Q: The target is a PilZ domain-containing protein, possibly just one domain of it: MHIGQDTQQRDDRRAHRKSVESTEPVINVITGLSMGHIGNMSRTGVMLIGATRPDSNAIYQIILPLPLKNGTTLNIEVGVQEQWHDQAASTDQYWVGYRIVAISDEDHARLQNWLELPE

The starting binder is a nanobody, numbered sequentially along its chain: QVQLVESGGGLVQAGGSLRLSCAASGYTLSNDPVGWFRQAPGKEREGVAAMVGGDSKTLYADSVKGRFTISRDKGKNTVYLQMDSLKPEDTATYYCAAYYLSDEVPAFRQWGQGTQVTVSS

Structure prediction before any mutation:
Amino acid sequence: MHIGQDTQQRDDRRAHRKSVESTEPVINVITGLSMGHIGNMSRTGVMLIGATRPDSNAIYQIILPLPLKNGTTLNIEVGVQEQWHDQAASTDQYWVGYRIVAISDEDHARLQNWLELPE
Amino acid sequence: QVQLVESGGGLVQAGGSLRLSCAASGYTLSNDPVGWFRQAPGKEREGVAAMVGGDSKTLYADSVKGRFTISRDKGKNTVYLQMDSLKPEDTATYYCAAYYLSDEVPAFRQWGQGTQVTVSS
Repeated sequence: MHIGQDTQQRDDRRAHRKSVESTEPVINVITGLSMGHIGNMSRTGVMLIGATRPDSNAIYQIILPLPLKNGTTLNIEVGVQEQWHDQAASTDQYWVGYRIVAISDEDHARLQNWLELPE
Repeated sequence: QVQLVESGGGLVQAGGSLRLSCAASGYTLSNDPVGWFRQAPGKEREGVAAMVGGDSKTLYADSVKGRFTISRDKGKNTVYLQMDSLKPEDTATYYCAAYYLSDEVPAFRQWGQGTQVTVSS
């Protein structure tokens, strides 16, 4: 209802998302296969970079490896739905935008805390 | 609200150079993924160059490697495509794309309006 007004009041859009340099694989929980790696991440969405074209509007259960400064990762599990995909620059690389549609309360808190850490 | 405006296109002879610019407003690009695409008449839009995670990870289509360079100026909120050694087959409308996320708008892709590049033989 007040999304536009809240967006104006919280006009630090960069503090609510991170670009991720790590190439740790994002794992499809059902198949066990990589869906690529994280390009950027927010509280509500994630962009993946990988070789596999997703199905449009498909829902996947995935494990996201959120990098920490100490060199380890914080793994969270989310359900995501494909929003768009592009074949960027080469025939074997897809960029895919996903909306988060399911996340546990525990992992939601972990994600929120991670987003507030310095890049 | 987010807008991308391409500029710098035009007519150039084969072997020439152009620099395309893509200025963003309503959104700070920073380290977000960005890309350049092109579409010639009667063909599908194809990826030409892309930049992921700051300035260190760039990708190029095989047809432009060694001739085109993508870069960004974070201070000007602008992405560039330096195009050298242009060939007639580079003739196309060039589009930039930005890929951004926010708490309010998950997984959004924004296109610019395009700028025409015509390379004469």

Where do they meet?

A: On target strands bearing Asn40, Trp84, Asp86 and Trp95, and neighbouring loops rich in arginine. All structures and outcomes here are computed predictions, not laboratory measurements.

Q: The first candidate is A107K. This CDR3 alanine packs against target Gln83, Gly97 and Tyr98, and its backbone hydrogen-bonds to Trp84. Better, worse or a tie?

A: Far worse, by prediction. Lysine touches Gln83 and Trp84, but the hydrogen bond disappears and binder Ser102 and Pro106 lose contacts. The long, charged side chain probably cannot fit.

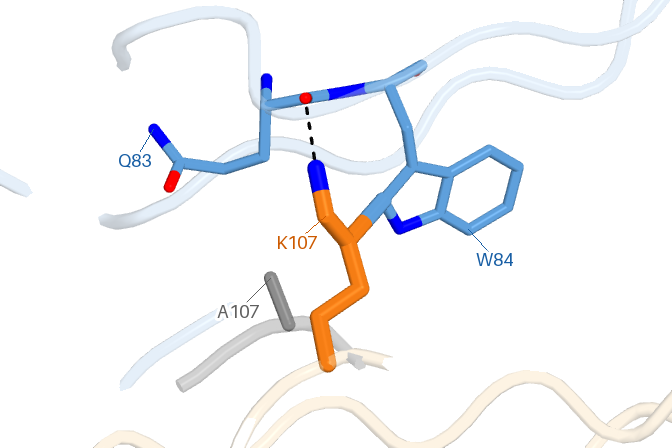
A107K near target Gln83 and Trp84, with the old binder overlaid on the new pose: old side chain gray, new orange, target blue. The close-ups each come from a single predicted structure, whose polar contacts are dashed; a bond that most other predictions lack is treated as absent in the text.

Q: What would you anticipate from T28D, V34W, P106Y and A107Y? Thr28 grazes target Arg14 and Arg17, Val34 grazes Trp95, Pro106 rests on Thr44 and Arg99, and Ala107 lies against the strands.

A: A steep predicted decline, with no reliable binding position. Three added aromatic side chains may crowd the interface.

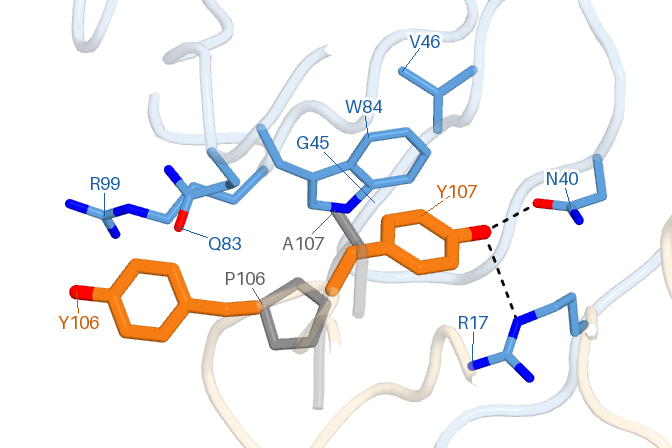
A107Y and P106Y near target Gln83, Trp84 and Arg99.

Q: Should G26Q with Y99N go into affinity maturation? Gly26 has no stable contact; Tyr99 packs against target Trp84, Asp86 and Trp95 and hydrogen-bonds to Asp86.

A: No; predicted binding weakens. The nanobody sits differently, Gln26 stays free, and Asn99 only brushes target Arg17. Losing the ring that meets both tryptophans is the likelier cause.

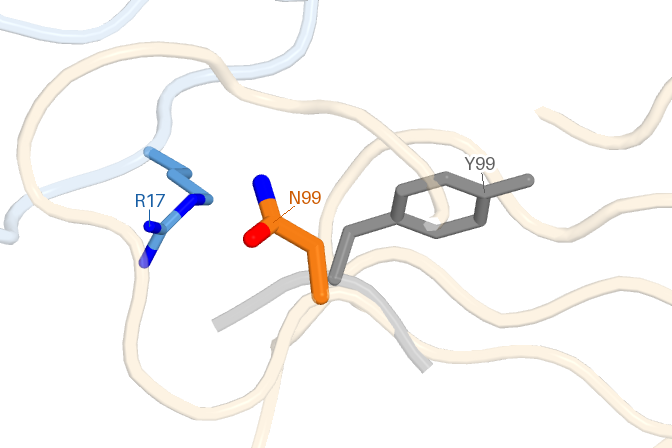
Y99N near target Arg17, with the old binder overlaid on the new pose.

Q: How would you tag L29E, Y99F, Y100F and A107P together? Leu29 and Tyr100 lack steady contacts; Tyr99 and Ala107 both touch target Trp84.

A: Far worse, as modelled. The pose shifts and Glu29 reaches target Arg14. Phe99 keeps both tryptophans but lacks the hydroxyl for Asp86, and Pro107 loses the backbone bond to Trp84. Either loss could matter.

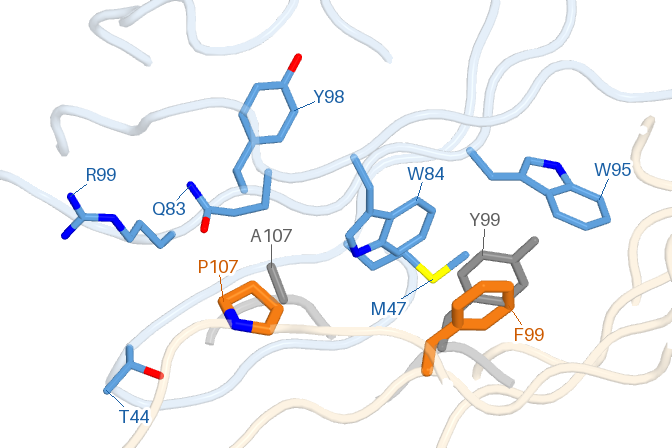
A107P and Y99F near target Trp84, Trp95 and Tyr98.

Q: What do you expect of T28Y, Y100A, D103H and P106H? Thr28 and Tyr100 contribute little contact, Asp103 forms a salt bridge with target Arg43, and Pro106 meets Thr44 and Arg99.

A: A large predicted drop. His106 hydrogen-bonds to target Thr44, but the pose moves, binder Ser102 loses its own bond there, and the salt bridge goes. The trade seems unfavourable.

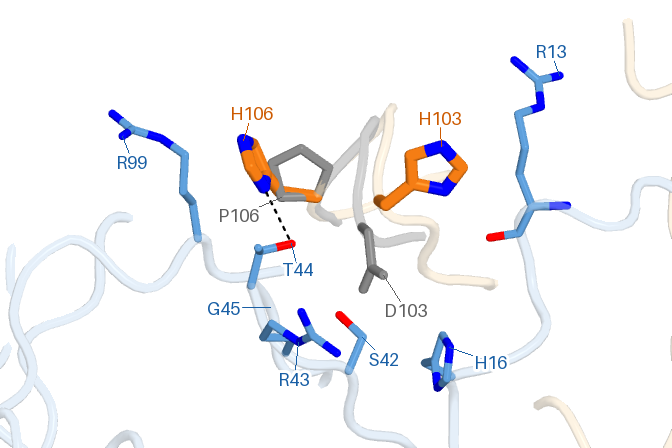
D103H and P106H near target Arg43, Thr44 and Arg99.

Q: Are Y27D, Y99W, F108Y and R109K worth advancing? Tyr27 is free, Phe108 skims target Trp84, and Tyr99 and Arg109 each pack on Trp84 and bond to Asp86.

A: No; modelled binding is much weaker. Asp27 pairs with target Arg14, and both Asp86 bonds survive. However, Lys109 no longer packs on Trp84 and binder Ala107 loses its bond there, suggesting a less snug CDR3.

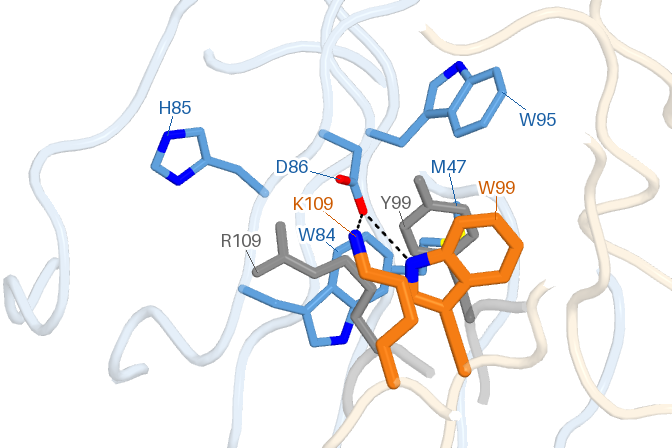
Y99W and R109K near target Trp84, Asp86 and Trp95.

Q: Your tag for A50V, where a CDR2 alanine lies against target Trp95?

A: Worse, in the prediction. Valine touches the same tryptophan, so contacts don't explain the loss; space may be tight.

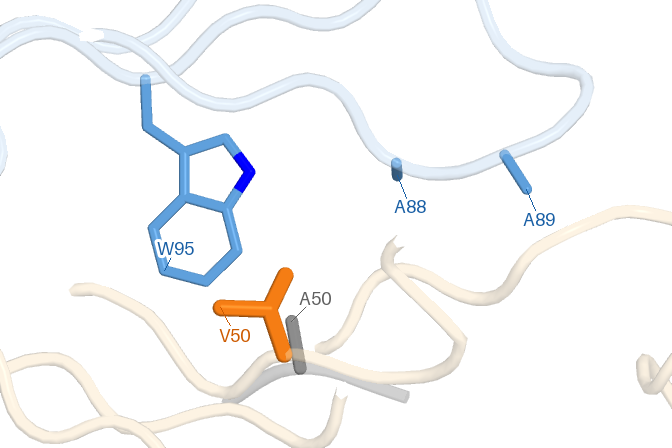
A50V near target Ala88, Ala89 and Trp95.

Q: What might L101P with A107V do? Leu101 covers target Asn40, Met41, Ser42 and Gly45, and Ala107 bonds to Trp84.

A: Predicted binding declines. Pro101 trades Gly45 for Arg17; Val107 keeps the bond but leaves Gln83 and Tyr98 for Gly45 and Val46. Stiffness or extra bulk could be responsible.

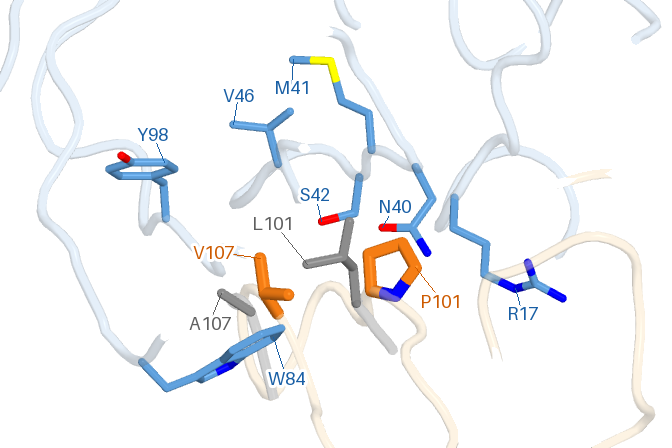
L101P and A107V near target Asn40, Val46 and Trp84.

Q: Would you advance V52I, G53D, T58K and V105D? Only Val52 has a steady contact, with target Trp95.

A: No; the computed outcome is worse. Ile52 adds target Ile49, Asp53 grazes Val20 and Glu21, and the others stay free. These contacts offer no clear explanation.

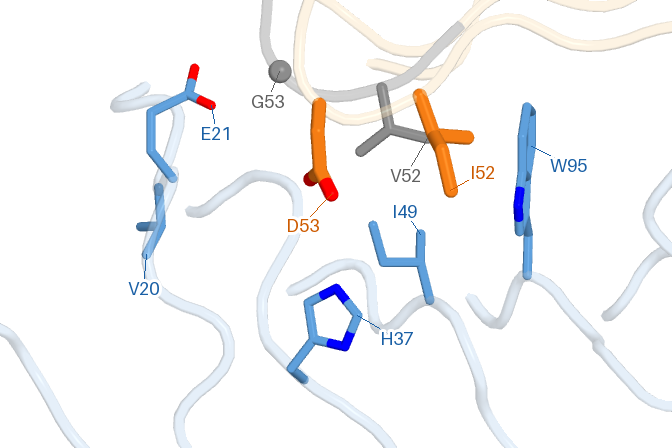
V52I and G53D near target Glu21, Ile49 and Trp95.

Q: Better, worse or a tie for G53R with Y99W? Gly53 is free, while Tyr99 meets target Trp84, Asp86 and Trp95.

A: Predicted to be far worse, with no trustworthy placement. Both candidates containing Trp99 fare badly, hinting that it is too large, though it never appears alone.

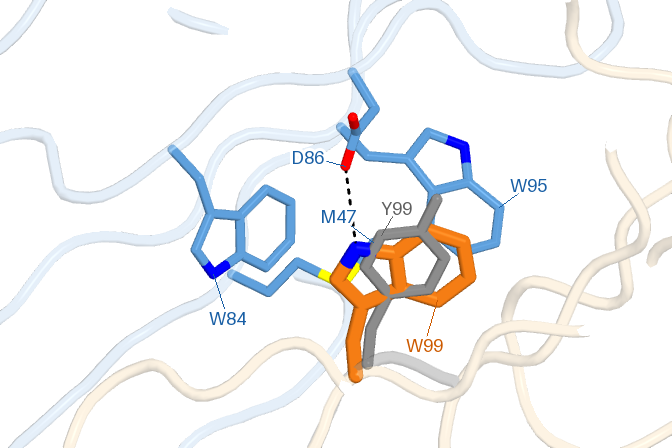
Y99W near target Trp84, Asp86 and Trp95.

Q: What is your forecast for G26D, V52L, L59A and F108Y? Gly26 is free, Val52 packs on target Trp95, Leu59 skims Ala89, Gln93 and Trp95, and Phe108 skims Trp84.

A: A predicted decline. Leu52 adds target Ile49, while Ala59 brushes only Ala89. Such small contact changes leave the cause unclear.

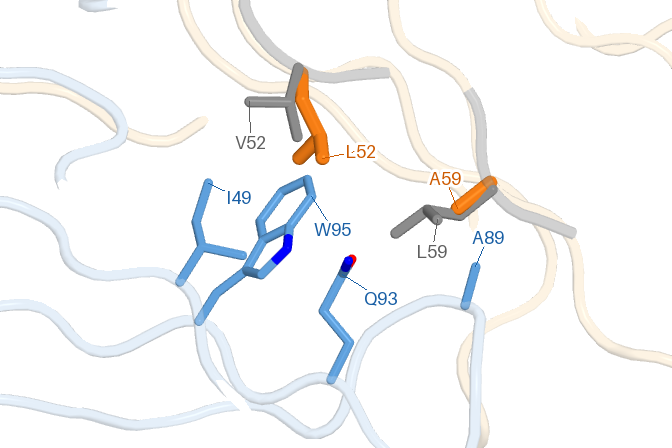
V52L and L59A near target Ile49, Ala89 and Trp95.

Q: Do Y99K and R109H belong in affinity maturation? Both original residues engage target Trp84 and Asp86.

A: No; the prediction is much poorer, and no dependable complex emerges. Removing the aromatic ring and the arginine together probably undermines that patch.

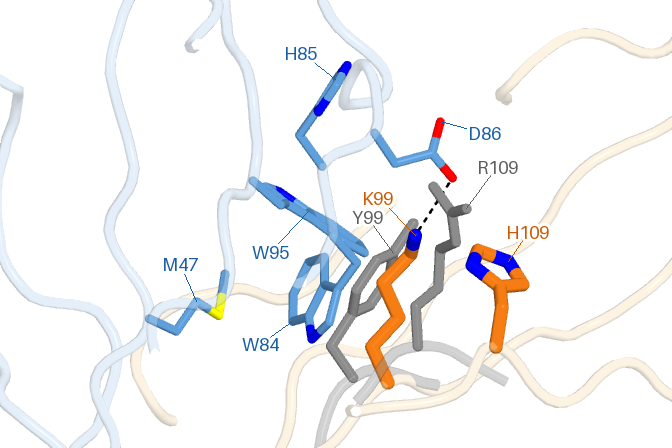
Y99K and R109H near target Trp84, Asp86 and Trp95.

Q: How would you label Y27S with P106G? Tyr27 has no lasting contact, and Pro106 rests on target Thr44 and Arg99.

A: Better, by prediction, making this the best design so far. Ser27 stays free, Gly106 forms a backbone hydrogen bond to target Thr44, and binder Ala107 switches its bond from Trp84 to Gln83. Flexibility may let CDR3 settle, though neither replacement is isolated.

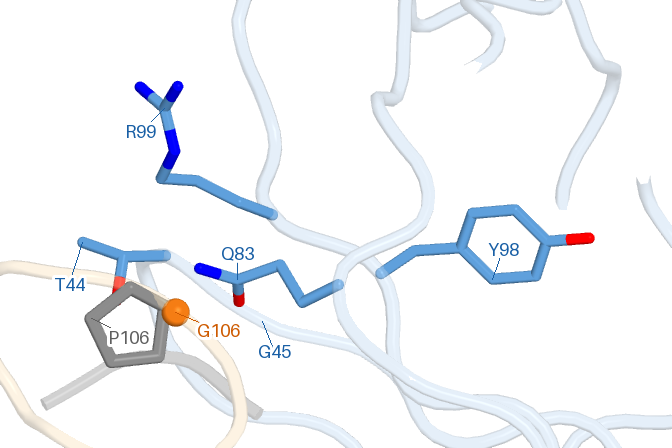
P106G near target Thr44, Gln83 and Arg99.

Q: On that design, what would you anticipate from L101H? Leu101 now touches target Arg17, Asn40, Met41, Ser42, Gly45 and Val46.

A: A predicted improvement, which is carried forward. Histidine keeps that packing and hydrogen-bonds to Asn40 and Ser42, so it likely suits this polar surface better than leucine. Some nearby backbone bonds are lost, but binder Ala107 now bonds to target Trp84 and Tyr98.

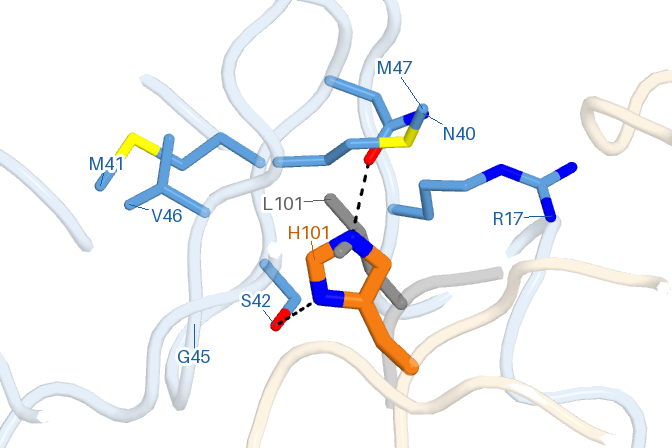
L101H near target Arg17, Asn40 and Ser42.

Q: Should G26V with G106L go forward? Gly26 is free; Gly106 lightly touches target Thr44, Gly45, Tyr98 and Arg99.

A: No; predicted binding falls sharply and the pose becomes uncertain. Leucine may crowd the loop, consistent with the poor candidates carrying tyrosine or histidine at 106.

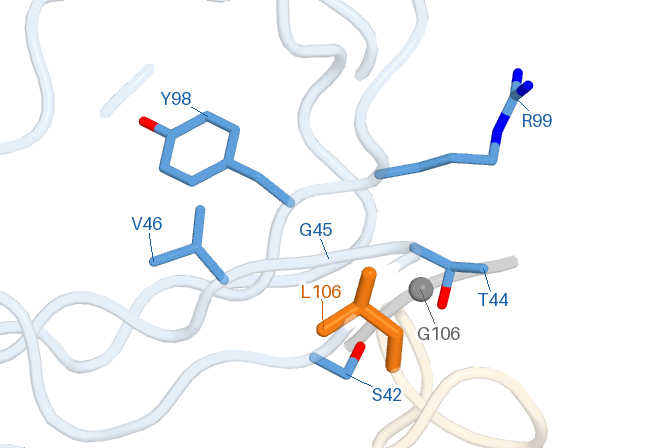
G106L overlaid on the earlier design's pose, near target Thr44, Tyr98 and Arg99.

Q: Which tag fits V52I, G53D, V105D and F108I? Val52 now only skims target Ile49 and Trp95, Gly53 is free, Val105 skims Gln83 and Arg99, and Phe108 skims Trp84.

A: Better, as computed, so this becomes the best design so far. Ile52 packs on Ile49 and Trp95, while binder Asp103 gains target Arg13 and binder Glu104 pairs with Arg10. Fuller packing and negative charge near arginines may help. Yet three of these replacements appeared in a losing candidate with T58K, so context seems to matter.

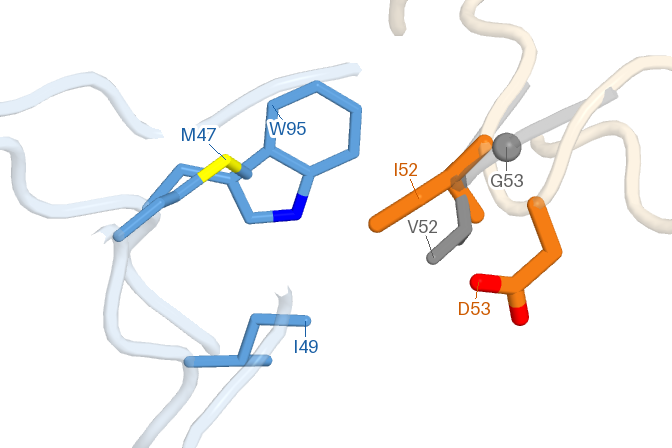
V52I and G53D near target Met47, Ile49 and Trp95.

Q: What would S102T with I108K bring? Ser102 makes a backbone hydrogen bond to target Thr44, and Ile108 brushes Trp84.

A: Essentially no predicted change, so neither is kept. Thr102 retains that bond and adds target Asp12 and Arg13, but binder Ala61 loses its bond to target Ala89, perhaps offsetting the gain.

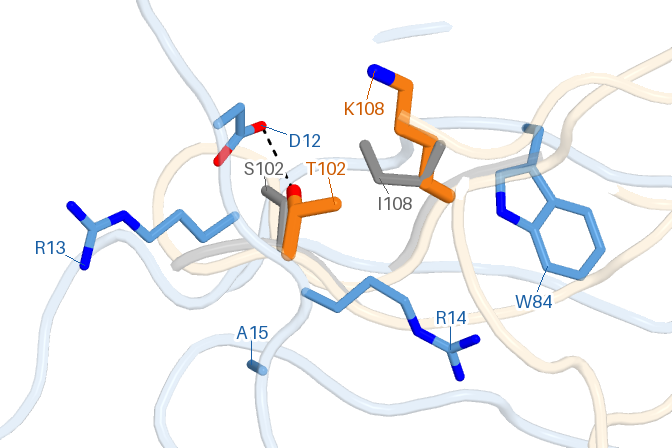
S102T and I108K near target Asp12, Arg13 and Trp84.

Q: Would you take L59F with S102G into maturation? Leu59 grazes target Ala89 and Trp95, and Ser102 bonds to Thr44.

A: No; the modelled result is far worse, without a credible pose. Phenylalanine may crowd the interface, or glycine may loosen CDR3 too much.

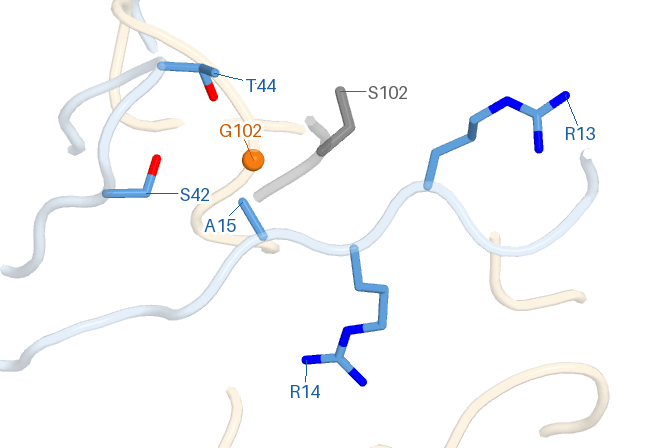
S102G overlaid on the earlier design's pose, near target Arg13, Ser42 and Thr44.

Q: Which design is best overall?

A: The one carrying Y27S, V52I, G53D, L101H, V105D, P106G and F108I. It has a confidently modelled interface and is predicted to bind far better than the start: QVQLVESGGGLVQAGGSLRLSCAASGSTLSNDPVGWFRQAPGKEREGVAAMIDGDSKTLYADSVKGRFTISRDKGKNTVYLQMDSLKPEDTATYYCAAYYHSDEDGAIRQWGQGTQVTVSS

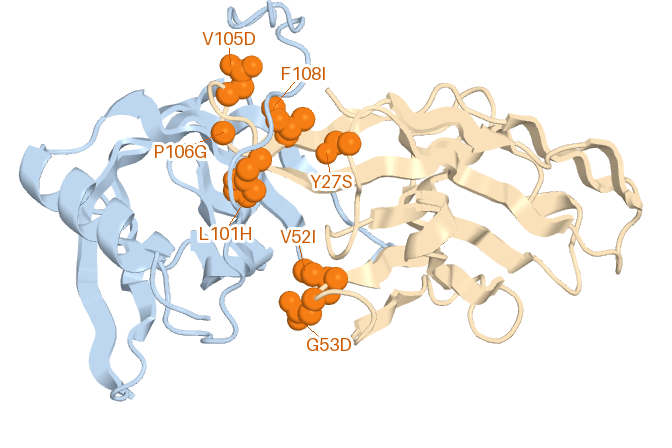
The final complex, target pale blue and binder pale orange, with changed side chains as orange spheres.

Q: What does this target want from a binder?

A: The predictions favor an interface led by CDR3. Binder Tyr99 and Arg109 pack against target Trp84 and bond to Asp86, while His101 combines packing with hydrogen bonds to target Asn40 and Ser42. Small residues, Gly106 and Ala107, appear to let the backbone approach the strands.

Around target Trp95, they favor hydrophobic side chains of fitted size: binder Pro33, Ala50 and Ile52. Acidic binder residues Asp32 and Glu104 complement target Arg14, Arg17 and Arg10.

They argue most directly against lysine at binder position 107 and valine at 50. Bulk at 106 and replacing Tyr99 also look unfavourable, although that evidence comes only from combined replacements.